# Reading a nanobody interface: a death-on-curing family protein

The target is a death-on-curing family protein from Pasteurellaceae, possibly just one domain of it. The binder is a 118-residue nanobody. All structures and binding outcomes here come from computation, not measurement.

Target sequence: MLYENTDNIFDIAALYAVAIAKAHAFPDGNKRTALVAMLTSLDLQGIEIEPNHGLDDTMVEVASSTIDFKQLSMHLQNLI

Starting nanobody: QVQLVESGGGLVQPGGSLRLSCVDSRSIISSALNNWYRQAPGKERELVAALILPDYTEYADSVKGRFTISRDNAKNTVYLQMRDLKPEDTAVYYCNLLDIRDLDDNPWGQGTQVTVSS

Predicted structure:
């Protein structure tokens, strides 16, 4: 899989969110963990996006497969 | 299909320490969620530790302050350092690497037994 070589930081952050939201790895708070991981991934690259109510709803859409990682990536880019 | 190989388990007295290792020949640990799970007899498998990002780890409440997850990308190895072990930590421990770029189900390894007993 060539995704591991992607340099687009928003795509990478979105991939973390999707993977965590769908992994069922955490007993509670998979969506919250996914959101925090996504934002932390961007913050490590110097991009700060403040948490807001819109992103909580967005994570529900991610967990239900209503949006994919590319749509999430574009959404993040539009928040800057 | 590449296997994950867990090692480092054993019999240890309460208060003791063990370090578990998980070797991944696929070289995906830098782009994967690096997780340790455990399953005690008669219980469901539970998440113990997750290395999500270099500076972002999560732990089950029951192991916080005692267990540390880490990785060595050059050796394709994920570690779980367990300290102050308790009888309640007795379980088979499994590592699981979820590639964020390919969410297909990855097979579980055989696990490594940790037994904490007087």
């Amino acid at each position: 899989m060539l995704y591991e070589n992607t340099d687009n930081i928003f795509d990478i952050a979105a991939l973390y969110a999707v993977a965590i939201a769908k992994a069922h790895a955490f007993p509670d708070g998979n969506k919250r963990t996914a959101l925090v991981a996504m934002l932390t991934s961007l913050d490590l690259q110097g991009i700060e996006i403040e948490p807001n109510h819109g992103l909580d709803d967005t994570m529900v859409e991610v967990a239900s497969s209503t949006i994919d990682f590319k749509q999430l990536s574009m959404h993040l880019q539009n928040l800057i | 299909q590449v296997q994950l190989v867990e090692s480092g388990g054993g019999l240890v007295q309460p208060g003791g320490s063990l370090r578990l290792s998980c070797v991944d020949s696929r070289s995906i640990i830098s782009s994967a969620l690096n997780n340790w799970y455990r399953q005690a007899p008669g219980k469901e498998r539970e998440l113990v530790a997750a290395l999500i990002l270099p500076d972002y780890t999560e732990y089950a409440d029951s192991v916080k302050g005692r267990f540390t997850i880490s990785r060595d990308n050059a050796k394709n190895t994920v570690y779980l350092q367990m300290r102050d072990l308790k009888p309640e930590d007795t379980a088979v421990y499994y590592c699981n690497l979820l590639d964020i770029r390919d969410l297909d189900d990855n097979p579980w390894g055989q696990g490594t037994q940790v037994t904490v007993s007087s």

Numbering runs sequentially along each chain, without an antibody scheme. The site is a largely nonpolar surface built from helical stretches around target residues 12–23 and 33–44, plus neighboring loops. Initially, the binder's CDR1 and CDR3 meet the first stretch and CDR2 reaches the second, while CDR2 and the framework surround the target's loop residue F26.

Each mutant changes the binder and is compared with the working design, the best one so far.

## 1. D55T

The predicted verdict on D55T is neutral. In CDR2, aspartate only brushes target L44, and threonine only brushes T40 and L44. Neither makes a firm contact here, which may explain the tie. The working design stays unchanged.

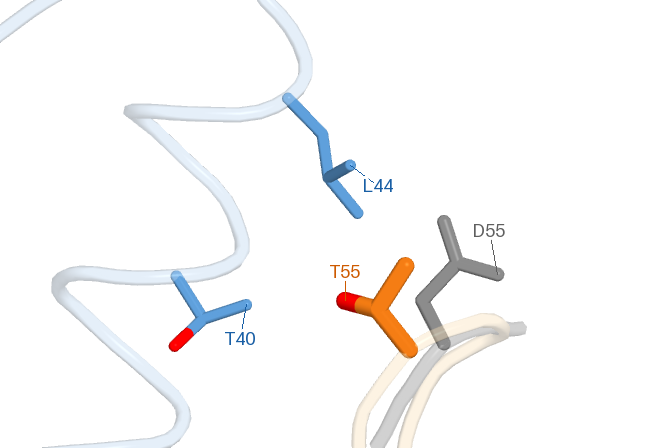
D55T near target T40 and L44, with the old side chain gray, the new one orange and target residues blue. Each close-up shows one of several predicted models, with close polar atoms joined by dashes; the description keeps to bonds found in a majority of the models.

## 2. I100P

The I100P mutant is predicted to bind less strongly than the working design. CDR3's isoleucine rests against target L15, Y16 and A19, whereas the mutant cannot be placed reliably. Proline has less reach and restricts the backbone, so it may fit this patch poorly. I100 stays.

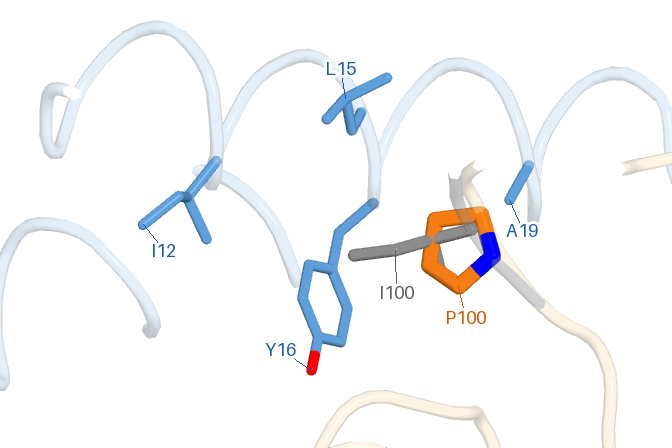
I100P with target I12, L15, Y16 and A19.

## 3. S31R, I100F and R101I

With S31R, I100F and R101I together, computed binding is far worse. Beforehand, S31 in CDR1 has no stable contact, I100 fills its nonpolar patch, and R101 in CDR3 skims the target's N-terminal region. The mutant's placement is uncertain. Phenylalanine might crowd the patch, but no single mutation can be blamed, and none is kept.

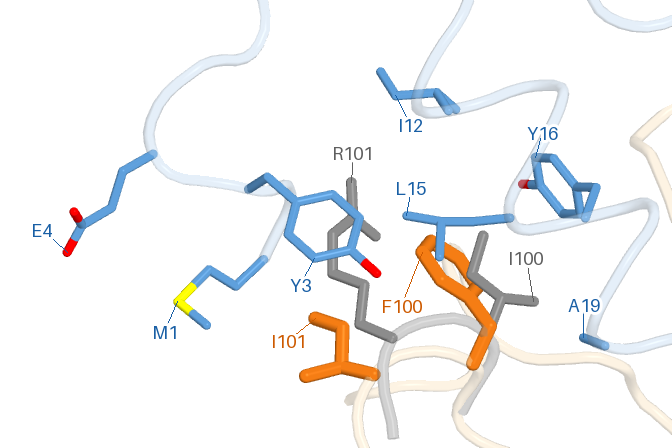
I100F and R101I with target M1, Y3, E4, I12, L15, Y16 and A19.

## 4. Y56M

Y56M comes out even in the prediction. Methionine lies against target V36 and A37 just as this CDR2 tyrosine does, and binder L98 adds a contact with target A19. Nonpolar bulk seems sufficient here, with or without a ring. The working design retains Y56.

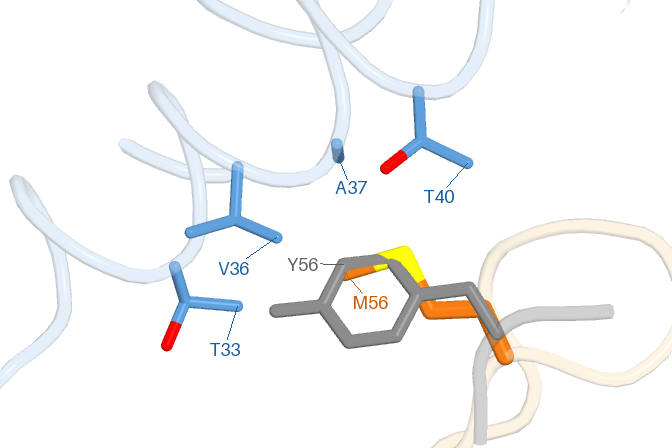
Y56M with target T33, V36, A37 and T40.

## 5. A50L

The A50L mutant is expected to bind more weakly. This CDR2 alanine sits directly against target F26, and with leucine no dependable binding arrangement emerges. A small side chain probably leaves room that the target's ring needs, so added hydrophobic bulk need not help. A50 stays.

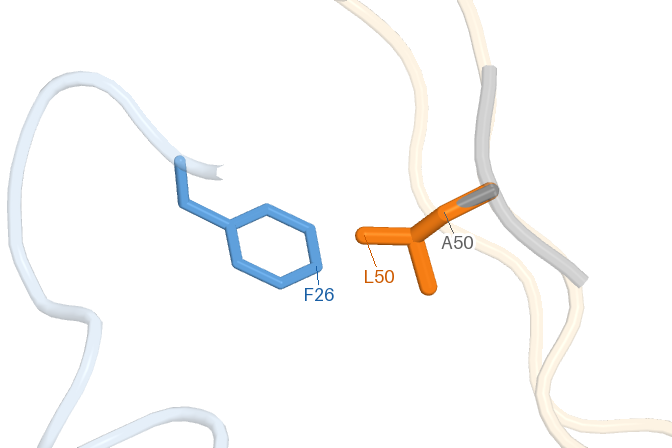
A50L beside target F26, with the mutant superimposed on the earlier design's pose.

## 6. L103W

For L103W, modelled binding is better. In CDR3, leucine touches only target A19, while tryptophan covers A19, K22 and A23. Its broad ring plausibly suits the shallow surface offered by alanines and the hydrocarbon part of lysine. W103 enters the working design.

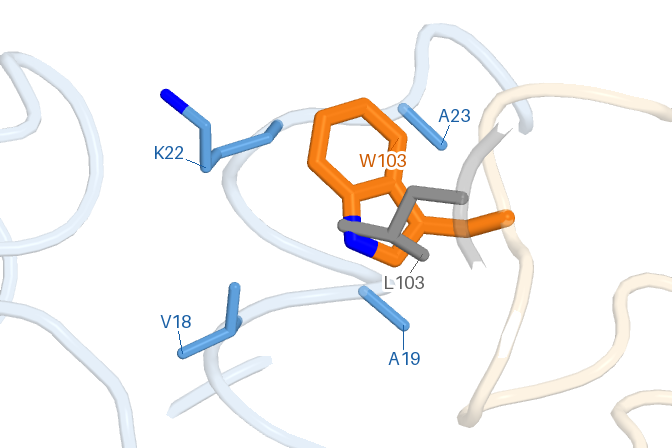
L103W with target V18, A19, K22 and A23.

## 7. L33V, P54L and I100L

The predicted verdict on L33V, P54L and I100L is a large loss. In the working design, CDR1's L33 contacts target Y16, I20 and F26, CDR2's P54 meets target L44, and I100 holds its usual patch. The mutant has no reliable placement. All the replacements are hydrophobic, suggesting that shape matters too, but their effects cannot be separated. All are dropped.

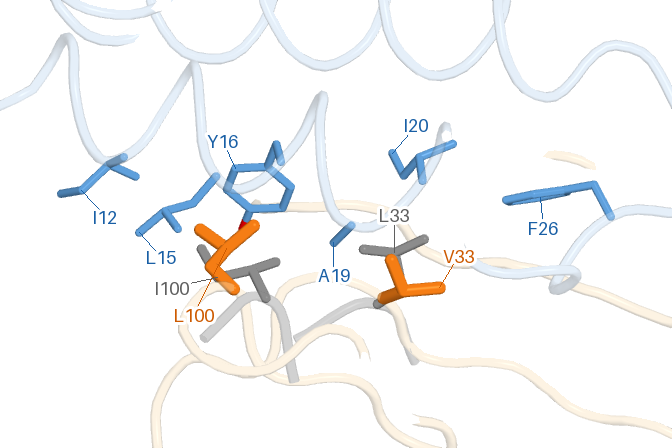
I100L and L33V, overlaid on the earlier design's pose, with target I12, L15, Y16, A19, I20 and F26.

## 8. I52W

The I52W mutant is predicted to bind much less strongly. Isoleucine in CDR2 presses against target F26, while the tryptophan version cannot be positioned with confidence. As at binder position 50, the likely problem is too much bulk beside that ring. I52 stays.

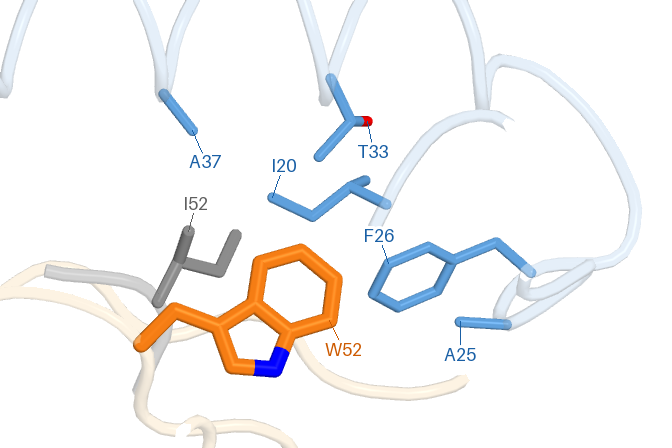
I52W with target I20, A25, F26, T33 and A37.

## 9. E58D

With E58D, computed binding is worse. The CDR2 glutamate lies against target F26, which aspartate hardly reaches. Because the charge is unchanged, the missing methylene group is the likely cause: even a charged residue can supply useful packing. E58 stays.

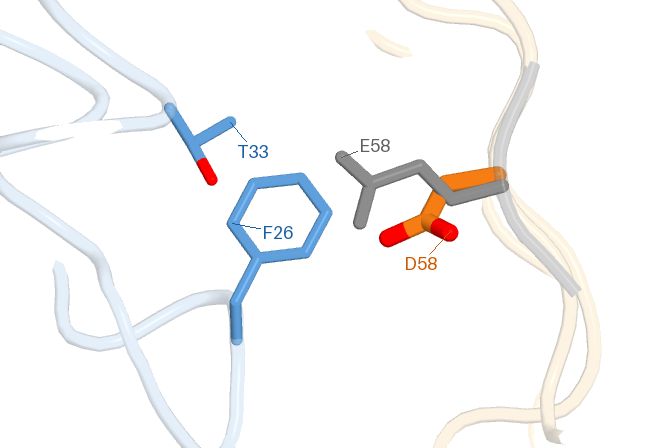
E58D with target F26 and T33.

## 10. P54R

P54R brings a large predicted loss. Proline fits against target L44, but arginine only grazes it. Binder L33 and I52 also lose target F26, and binder Y56 loses target A37. These wider changes suggest that proline helps hold CDR2 in a shape that seats its neighbors. P54 stays.

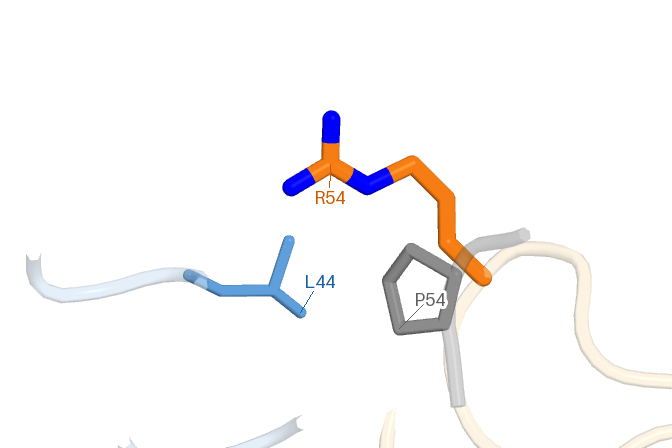
P54R beside target L44.

## 11. L33I, L53P and W103L

The mutant combining L33I, L53P and W103L is expected to bind less strongly. Binder position 33 loses target F26. CDR2's L53 spans target Y16, A37, T40, S41 and L44, of which proline keeps only Y16. Position 103 gives up target K22 and A23.

Binder S31 gains a backbone hydrogen bond to target Y16, and binder I52 gains contacts with Y16 and I20, apparently without compensating. Undoing L103W probably contributes, though the shares are unknown. Nothing is carried forward.

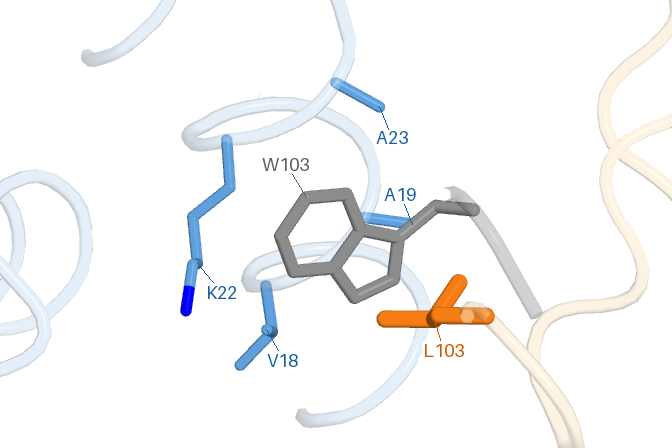
W103L with target V18, A19, K22 and A23.

## 12. L33E

For L33E, modelled binding is far worse. Leucine nestles against target Y16, I20 and F26, whereas glutamate makes only glancing contact with I20, A25 and F26. A carboxylate is probably costly to bury in such nonpolar surroundings. Despite a new contact between binder R101 and target L2, the mutation is dropped.

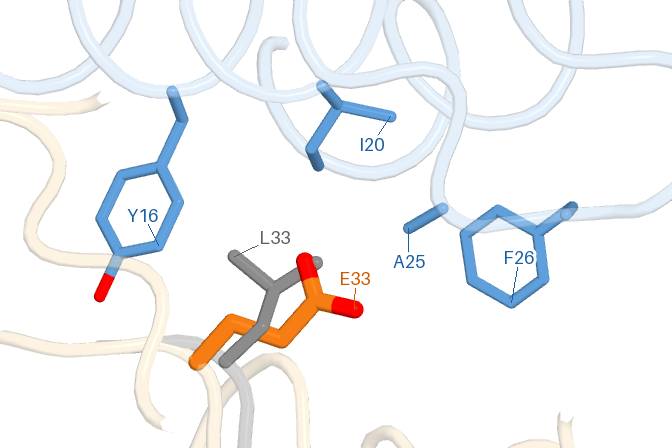
L33E with target Y16, I20, A25 and F26.

## 13. L53G

The prediction for L53G is a large loss. Leucine bridges target Y16 and the helix bearing A37, T40, S41 and L44. With glycine, the binder's placement becomes uncertain. Removing the side chain presumably empties that space and loosens the loop. L53 stays.

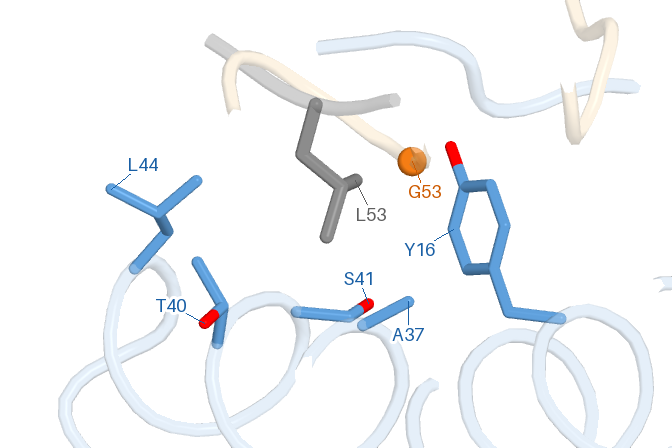
L53G with target Y16, A37, T40, S41 and L44.

## 14. D55T

D55T, now in a design carrying W103, is predicted to bind more strongly. Aspartate has no consistent contact here, while threonine settles against target L44, a plausible partner for its methyl group. The same mutation was neutral earlier, so its benefit may depend on the background, although the contacts do not show why. T55 joins the working design.

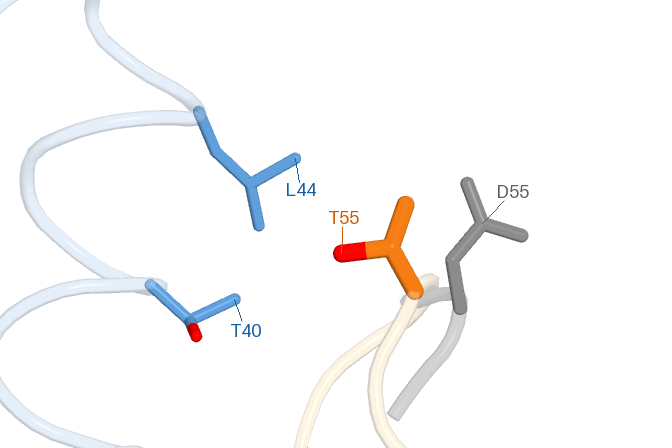
D55T with target T40 and L44.

## 15. L33I

With L33I alone, computed binding is about equivalent. Isoleucine keeps target Y16 and I20 but loses F26, so that particular contact appears dispensable. This also suggests that the loss in mutant 11 came mainly from its other mutations. The working design retains L33.

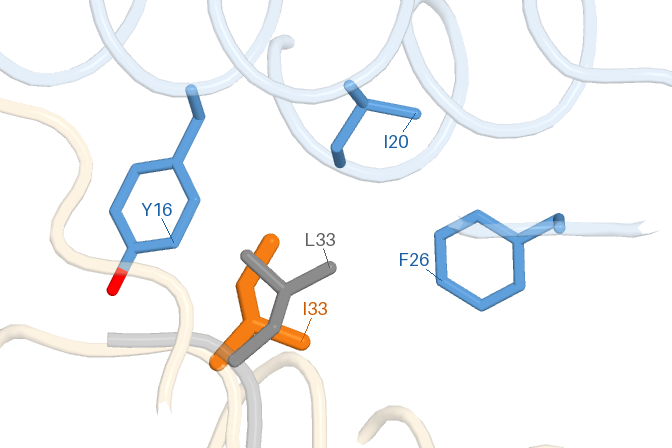
L33I with target Y16, I20 and F26.

## 16. A32S, R101Y and N106R

The predicted verdict on A32S, R101Y and N106R is a gain. CDR1 position 32 has no stable contact before or after, and CDR3 position 106 goes from none to lightly touching target A23 and A25.

The main contact changes are around binder position 101. Arginine rests against target L15. Tyrosine keeps that contact, adds E4 and N5, and hydrogen-bonds to the backbone of target T6, while its own backbone hydrogen-bonds with that of target L2 and Y3. Binder D102 now contacts target M1 and hydrogen-bonds to its backbone, and binder L98 gains target I20.

Engaging the target's N-terminus is a plausible explanation, but no mutant isolates R101Y. All three mutations are kept.

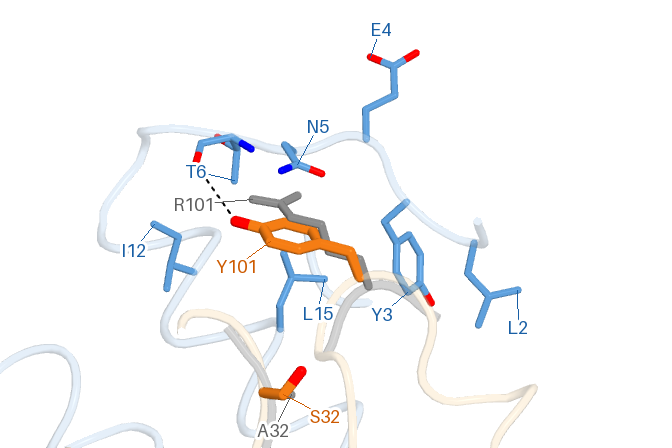
R101Y and A32S with target L2, Y3, E4, N5, T6, I12 and L15.

## What the target wants

The best design overall carries A32S, D55T, R101Y, L103W and N106R. It is predicted to bind far better than the start, with a confidently modelled interface.

Final nanobody: QVQLVESGGGLVQPGGSLRLSCVDSRSIISSSLNNWYRQAPGKERELVAALILPTYTEYADSVKGRFTISRDNAKNTVYLQMRDLKPEDTAVYYCNLLDIYDWDDRPWGQGTQVTVSS

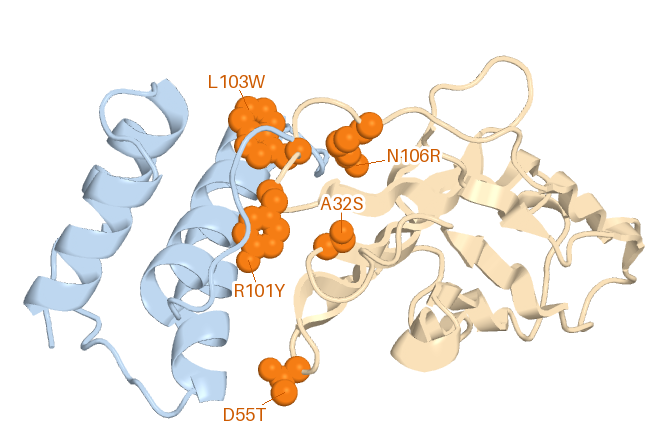
The final complex, with the target pale blue, the binder pale orange and side chains that differ from the start as orange spheres.

The predictions favor a closely fitted nonpolar core. Binder position 33 takes leucine or isoleucine against target Y16 and I20, and binder L53 bridges the helices. Around target F26, they favor the binder's small A50, medium-sized I52 and long E58, with framework L47 alongside. Near target L44, binder P54 and T55 are preferred, while position 56 accepts tyrosine or methionine.

In CDR3, they favor I100 against target L15, Y16 and A19, and a broad tryptophan at 103 over target A19, K22 and A23. Binder Y101 and D102 hydrogen-bond to the target's N-terminal backbone, though their individual value is untested.

The predictions argue against extra bulk at binder positions 50 and 52, an acidic residue at 33, glycine at 53, arginine at 54, a shorter acid at 58 and proline at 100.